The difficulty with this site is that it is greasy and charged at once. Our target was the ferredoxin-type protein NapF from Caenispirillum, an iron–sulphur protein associated with nitrate reduction. The surface in question offers leucines (Leu12, Leu103, Leu146, Leu169) and a proline-rich loop running from Ala95 to Pro99. Among them sit two arginines, Arg9 and Arg11, and acids such as Asp145 and Asp147. A binder must cover the oily parts without stranding the charges. All structures and binding outcomes described here were computed, not measured in a laboratory.

The target sequence reads: MSGSPSLGRRRLLGLRKPDTPPPLRPPWAREDDIADRCTRCGDCLTACPEGILKVGTGGFPEVDFRNGSGECTFCGDCATACSKGVFAAPDPDSAATPPFAALVSIGASCLAEAGVMCQSCGDACPERAIRFALVRGGAPRPSLDLDACTACGACVSVCPADAIAIHPLEGAPA

The binder was a nanobody, numbered sequentially along its chain, and it began as: QVQLQESGGGLVQAGGSLRLSCAASGSISYNTPMGWYRQAPGKQREFVAISLILLTDYAGSVKGRFTISRDNAKNTVYLQMNSLEPEDTAVYYCNVEKSLTDYWGQGTQVTVSA

In the starting model, Tyr30 in CDR1 lay along the proline-rich loop, while Pro33 sat by Arg9 and Leu146. CDR2 laid Ile50, Leu52, Ile53 and Leu55 over the leucines, and its Asp57 paired with Arg11. From CDR3, Glu97 and Asp102 faced Arg9, Lys98 faced Asp147, and Leu100 rested against Arg131, Ser143 and Asp145. This was our first incumbent, the design each new one had to beat.

We opened with Y30E in CDR1 and T56S in CDR2. The pair was predicted to score far below the incumbent. Tyr30 had rested on the target's Thr97, Pro98 and Pro99 and shared a backbone hydrogen bond with Ala95; Thr56 had only grazed Leu12. With both substitutions, the model no longer placed these residues reliably on the target. A likely reason is that glutamate puts a charge where an aromatic ring had met prolines. The incumbent stayed.

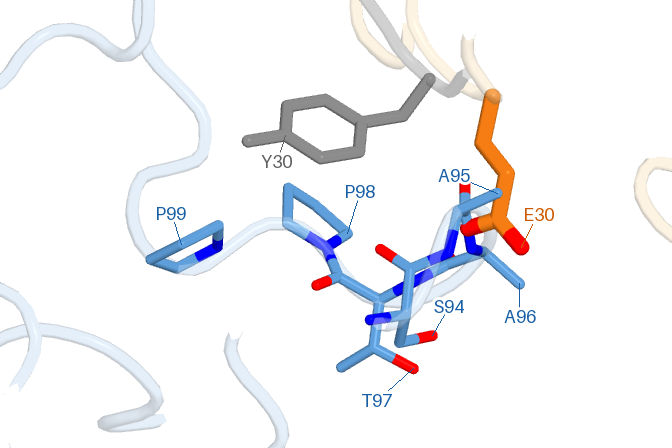
Y30E, with the old side chain in gray, the new one in orange and target residues including Ala95, Thr97, Pro98 and Pro99 in blue, the variant being laid onto the earlier design's pose. In every panel, a dashed line is a polar contact in that particular model; a bond that most other predictions lack is treated as absent in the text.

The next design combined S29K in CDR1 with L55A in CDR2. Its computed score, too, fell far below the incumbent's. Ser29 had touched the target's Ala95, and Leu55 had sat against Leu12 and Leu169. Neither replacement had a dependable position in the new model. Alanine is much smaller than leucine, so lost greasy contact may have contributed, but the pair cannot tell us how the cost was shared. We kept the incumbent.

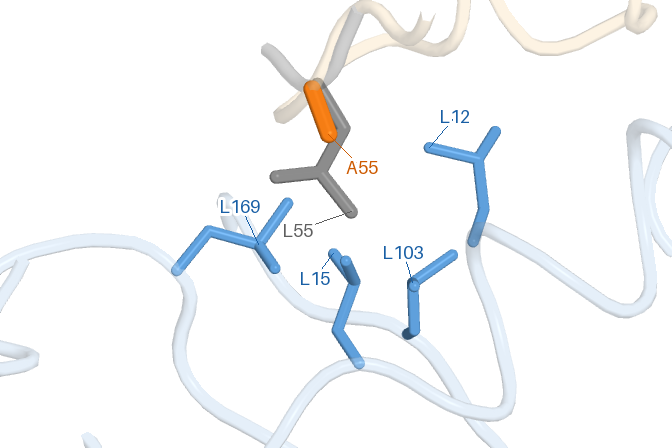
L55A near target residues Leu12, Leu15, Leu103 and Leu169, with the variant laid onto the earlier design's pose.

Then came P33H in CDR1 with L52M in CDR2. Predicted binding again landed far below the incumbent. Pro33 had contacted the target's Arg9 and Leu146, and Leu52 had covered Leu12 and Leu103. The model gave no trustworthy placement for either new side chain. Histidine is more polar than proline and may suit the leucine side of this spot poorly; methionine is still greasy, so its part is harder to judge. The design was set aside.

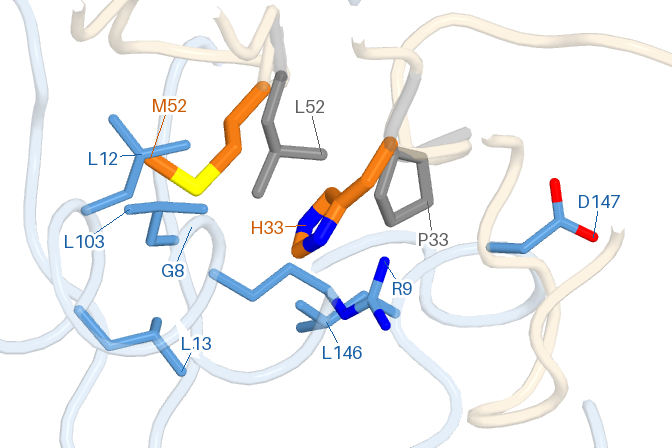
P33H and L52M near target residues Arg9, Leu12, Leu103 and Leu146, with the variant laid onto the earlier design's pose.

We turned to T32Y in CDR1 and D57E in CDR2. Far below the incumbent, said the prediction. Thr32 had made a hydrogen bond to the target's Asp147, and Asp57 a salt bridge with Arg11. Glutamate keeps the negative charge, so charge alone does not account for the fall. The added bulk of tyrosine or the longer acid may have fitted badly, but with no reliable pose that remains a guess. The incumbent held its place.

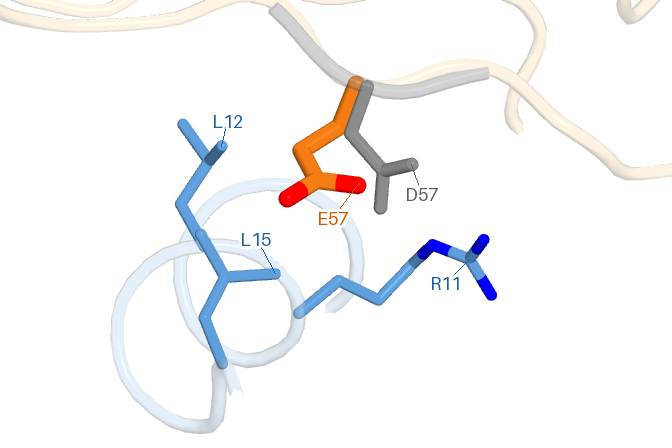
D57E near target residues Arg11, Leu12 and Leu15, with the variant laid onto the earlier design's pose.

Back in CDR1, we paired S29K with Y30W. This design was predicted to score above the incumbent. Lys29 still touched the target's Ala95, as Ser29 had. Trp30 kept the backbone hydrogen bond with Ala95 and the contacts with Thr97, Pro98 and Pro99, and added Ala96. The larger aromatic surface plausibly helped, though the two substitutions were not separated. Elsewhere, Leu52 gained contact with Leu146, while Phe47 lost Gly8. Both changes were carried forward.

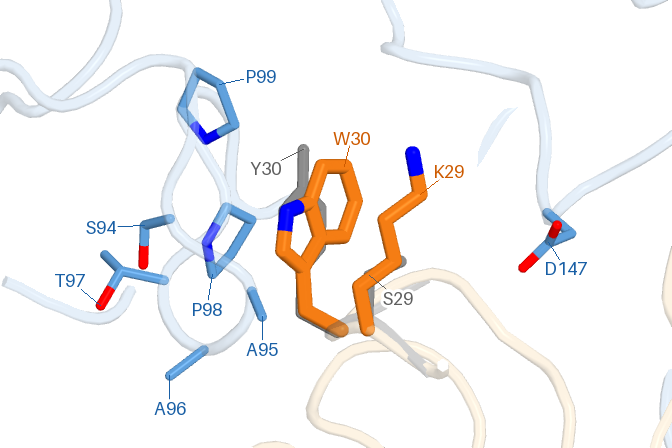
Y30W and S29K near target residues Ala95, Ala96, Pro98, Pro99 and Asp147.

On that new incumbent we tried P33L in CDR1 with L54T in CDR2. The computed score rose above the incumbent's. Leu33 kept the contacts with the target's Arg9 and Leu146 and gained Gly8. At the other position, leucine had touched Pro98 and Pro173, whereas Thr54 only brushed Ala101 and Leu169. Some contacts disappeared, including Thr32's hydrogen bond to Asp147, but Leu55 reached Leu15 and the backbone of Ser99 bonded to Asp147. A greasier side chain at position 33 may explain part of the gain; the pair stayed together as the incumbent.

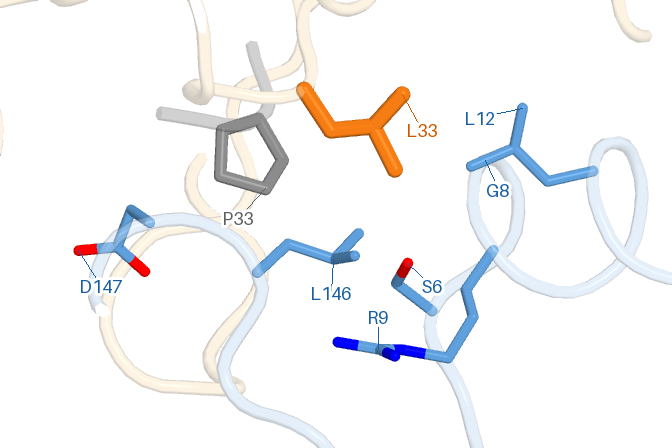
P33L near target residues Gly8, Arg9, Leu12 and Leu146.

Next were Y58L in CDR2 and L100G in CDR3. Together they were predicted to score far below the incumbent. The backbone of Tyr58 had hydrogen-bonded to the target's Arg11; Leu58 had only a marginal contact there. Leu100 had rested on Arg131, Ser143 and Asp145, and glycine kept no lasting hold on any of them. Glycine has no side chain with which to fill that place, a probable part of the loss. Neither substitution was kept.

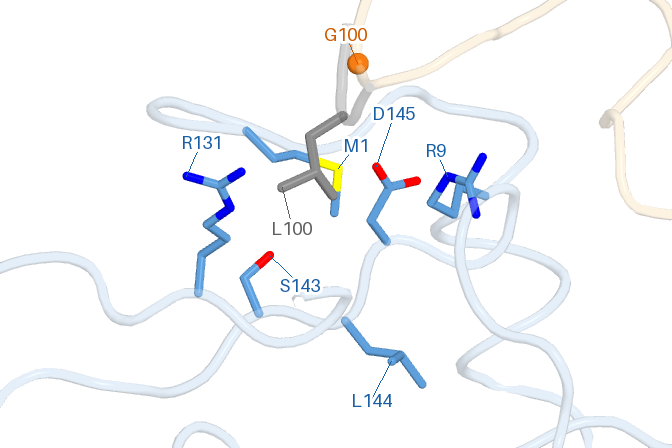
L100G near target residues Arg131, Ser143, Leu144 and Asp145.

A gentler design followed: I50L in CDR2 and S99T in CDR3. By prediction it scored level with the incumbent. Ile50 had touched the target's Arg11 and Leu12, while Leu50 kept only Arg11. Thr99 retained the backbone hydrogen bond to Asp147 that Ser99 had made. Both exchanges preserve the general character of the side chain, which fits so small an effect. With no clear gain, the incumbent remained.

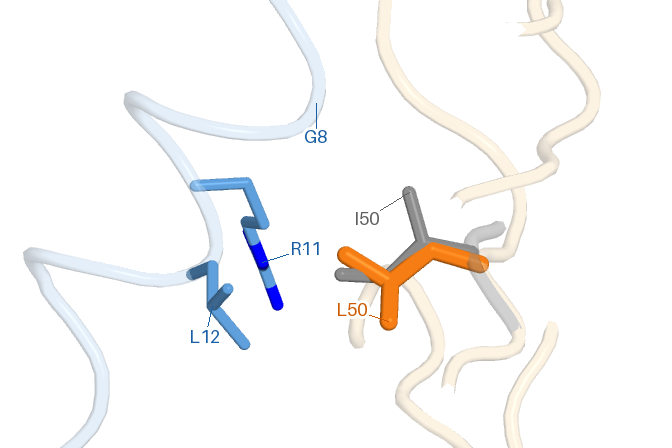
I50L near target residues Gly8, Arg11 and Leu12.

The following design carried T32I in CDR1 and Y58F in CDR2. It was expected to bind much more weakly, scoring far below the incumbent. Yet the listed contacts hardly moved: residue 32 stayed at the edge of the target's Asp147, and the backbone of residue 58 still hydrogen-bonded to Arg11. Asn72 even gained contact with Ala96. Both substitutions removed a hydroxyl group, but these contacts do not explain why the penalty was so large. The incumbent was retained.

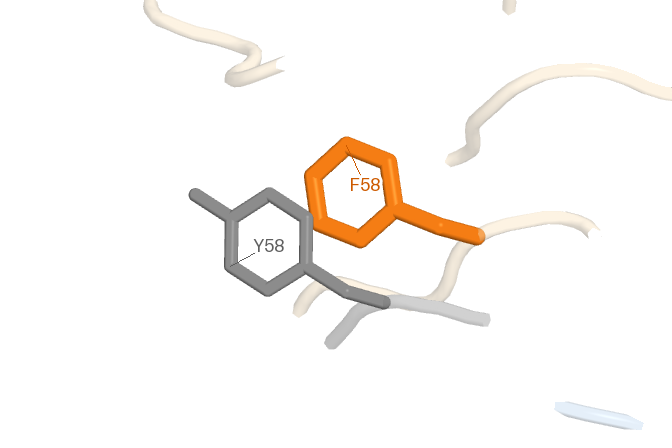
Y58F in CDR2, where no target residue lies close enough to be drawn.

We then made L52I in CDR2 and D102E in CDR3. Here the predicted score came out above the incumbent's. Ile52 covered the target's Leu12 and Leu146 just as Leu52 had. Glu102 kept the contact that Asp102 had made with Ser6, and its side chain added a hydrogen bond to the backbone of Leu7. The longer acid's extra reach offers a reasonable explanation, but the isoleucine could have contributed too. Both became part of the incumbent.

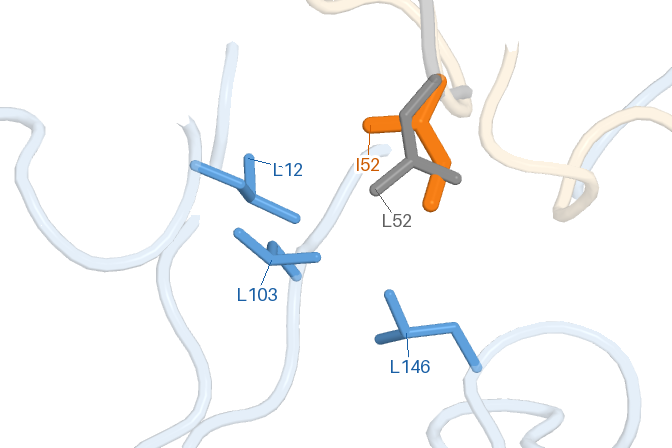
L52I near target residues Leu12, Leu103 and Leu146.

With tryptophan now at position 30, we tested W30V in CDR1 alongside T54K in CDR2. The design was predicted to score below the incumbent. Trp30 had spread over the target's Ala95 to Pro99 and Thr150; Val30 touched only Pro98 and lost the backbone hydrogen bond with Ala95. Lys54 formed a new salt bridge with Glu170, and Lys29 moved to Asp147. Those polar gains evidently did not make up for the whole loss, plausibly because valine offers far less surface than tryptophan. The incumbent stood.

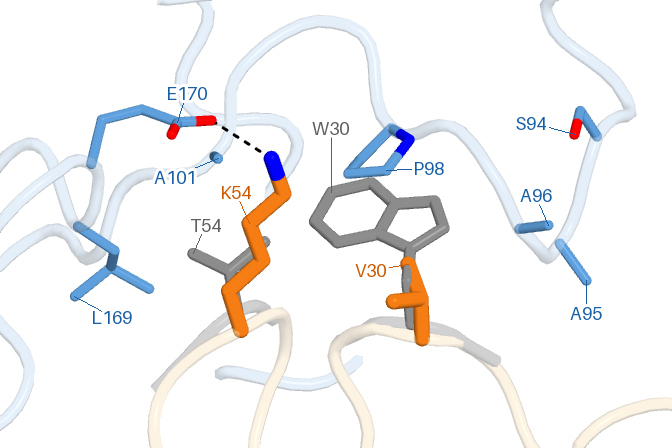
W30V and T54K near target residues Ala95, Pro98, Ala101 and Glu170.

W30V returned, this time with E97Y in CDR3. Far below the incumbent was the computed verdict. Val30 touched Ala95 and Pro98 but again lacked the backbone hydrogen bond. Glu97 had paired with the target's Arg9 and hydrogen-bonded to Ser6; Tyr97 merely rested against Arg9. Tyrosine carries no negative charge to answer that arginine, a likely added cost, though valine was present as well. We went back to the incumbent.

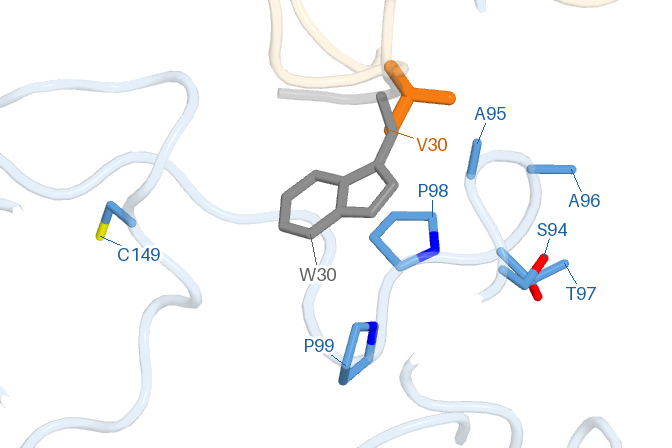
W30V near target residues Ala95, Ala96, Thr97, Pro98 and Pro99.

Another design joined I53R in CDR2 to L100A in CDR3. The prediction put it far below the incumbent. Ile53 had been in contact with the target's Pro98, Ala101, Leu103 and Leu169, and Leu100 with Arg131, Ser143 and Asp145. Neither new residue could be placed with confidence. A charged arginine amid those mostly greasy neighbours is a plausible culprit, and alanine's smaller side chain may have added to the damage. The incumbent was unchanged.

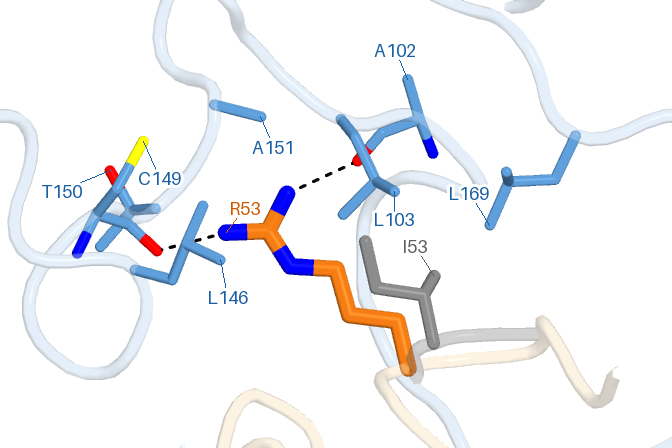
I53R near target residues Ala102, Leu103, Leu146 and Leu169.

After that came L33G in CDR1 and E97D in CDR3. They too were predicted to score far below the incumbent. Leu33 had contacted the target's Gly8, Arg9 and Leu146, whereas Gly33 held none of them steadily. Asp97 preserved the salt bridge with Arg9 but lost the hydrogen bond to Ser6. The missing leucine side chain probably mattered, and the shorter acid may have too. Neither went forward.

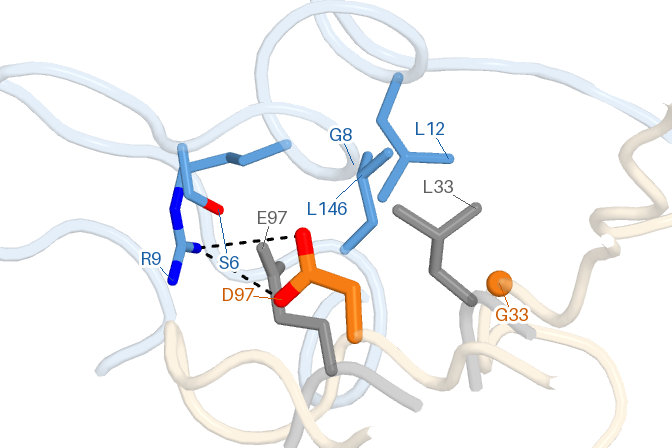
L33G and E97D near target residues Ser6, Gly8, Arg9 and Leu146.

K29S in CDR1 and I53L in CDR2 made up the next design. Its predicted score was below the incumbent's. Lys29 had touched the target's Ala95, while Ser29 only skimmed Asp147. Leu53 kept Pro98, Leu103 and Leu169 but lost Ala101. Nearby, Trp30 lost its backbone hydrogen bond with Ala95, and Asn31 lost one to the backbone of Leu146. Serine's smaller size may have loosened this edge, but the leucine change prevents a firm assignment. The incumbent survived.

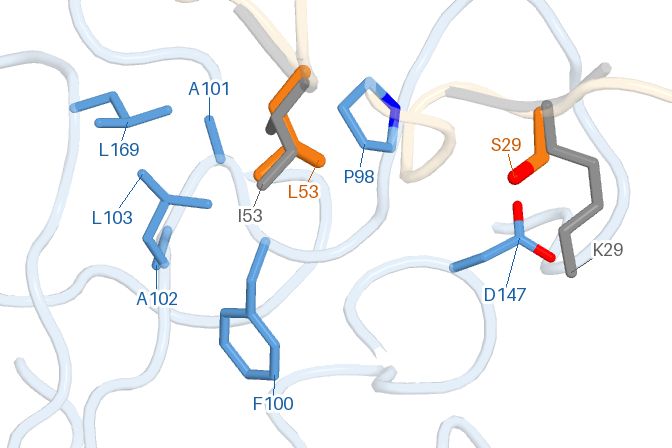
K29S and I53L near target residues Pro98, Ala101, Leu103, Asp147 and Leu169.

That left the design with S29K, Y30W, P33L, L52I, L54T and D102E as the overall best, predicted to score far above the starting nanobody, with a confidently modelled interface.

The final sequence reads: QVQLQESGGGLVQAGGSLRLSCAASGSIKWNTLMGWYRQAPGKQREFVAISIITLTDYAGSVKGRFTISRDNAKNTVYLQMNSLEPEDTAVYYCNVEKSLTEYWGQGTQVTVSA

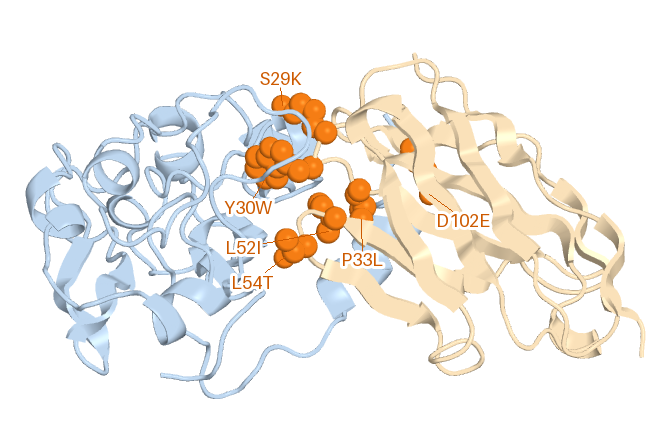
The whole final complex, with the target in pale blue, the binder in pale orange and the side chains that differ from the start shown as orange spheres.

So what does this target want from a binder? Along the Ala95–Pro99 loop, the predictions favor a broad aromatic at position 30: tryptophan was in the improved design, while glutamate and valine appeared only in losing ones. Lysine at 29 accompanied that gain, but its own value is unproven. At 33, leucine looks preferable to proline, histidine or glycine, though each was tested with a partner.

Over the target's leucines, CDR2 should stay greasy at 50, 52, 53 and 55. Isoleucine or leucine served about equally at 50; isoleucine is the choice carried at 52 and 53, and leucine at 55. Avoid arginine at 53, and be wary of alanine at 55. Position 54 sits at the margin: threonine was acceptable, and a lysine there did not rescue the loss of Trp30.

For the charges, keep Glu97 opposite the target's Arg9 and Asp57 opposite Arg11. Glu102, reaching the backbone of Leu7, is favored over aspartate, with some doubt because it arrived alongside L52I. Leu100 should keep its bulk, since both glycine and alanine there came with large predicted losses. Thr32 and Tyr58 are best left alone for now, although the contacts do not show why. In short, the predictions favor wide, greasy cover over the prolines and leucines, with acids held against the arginines.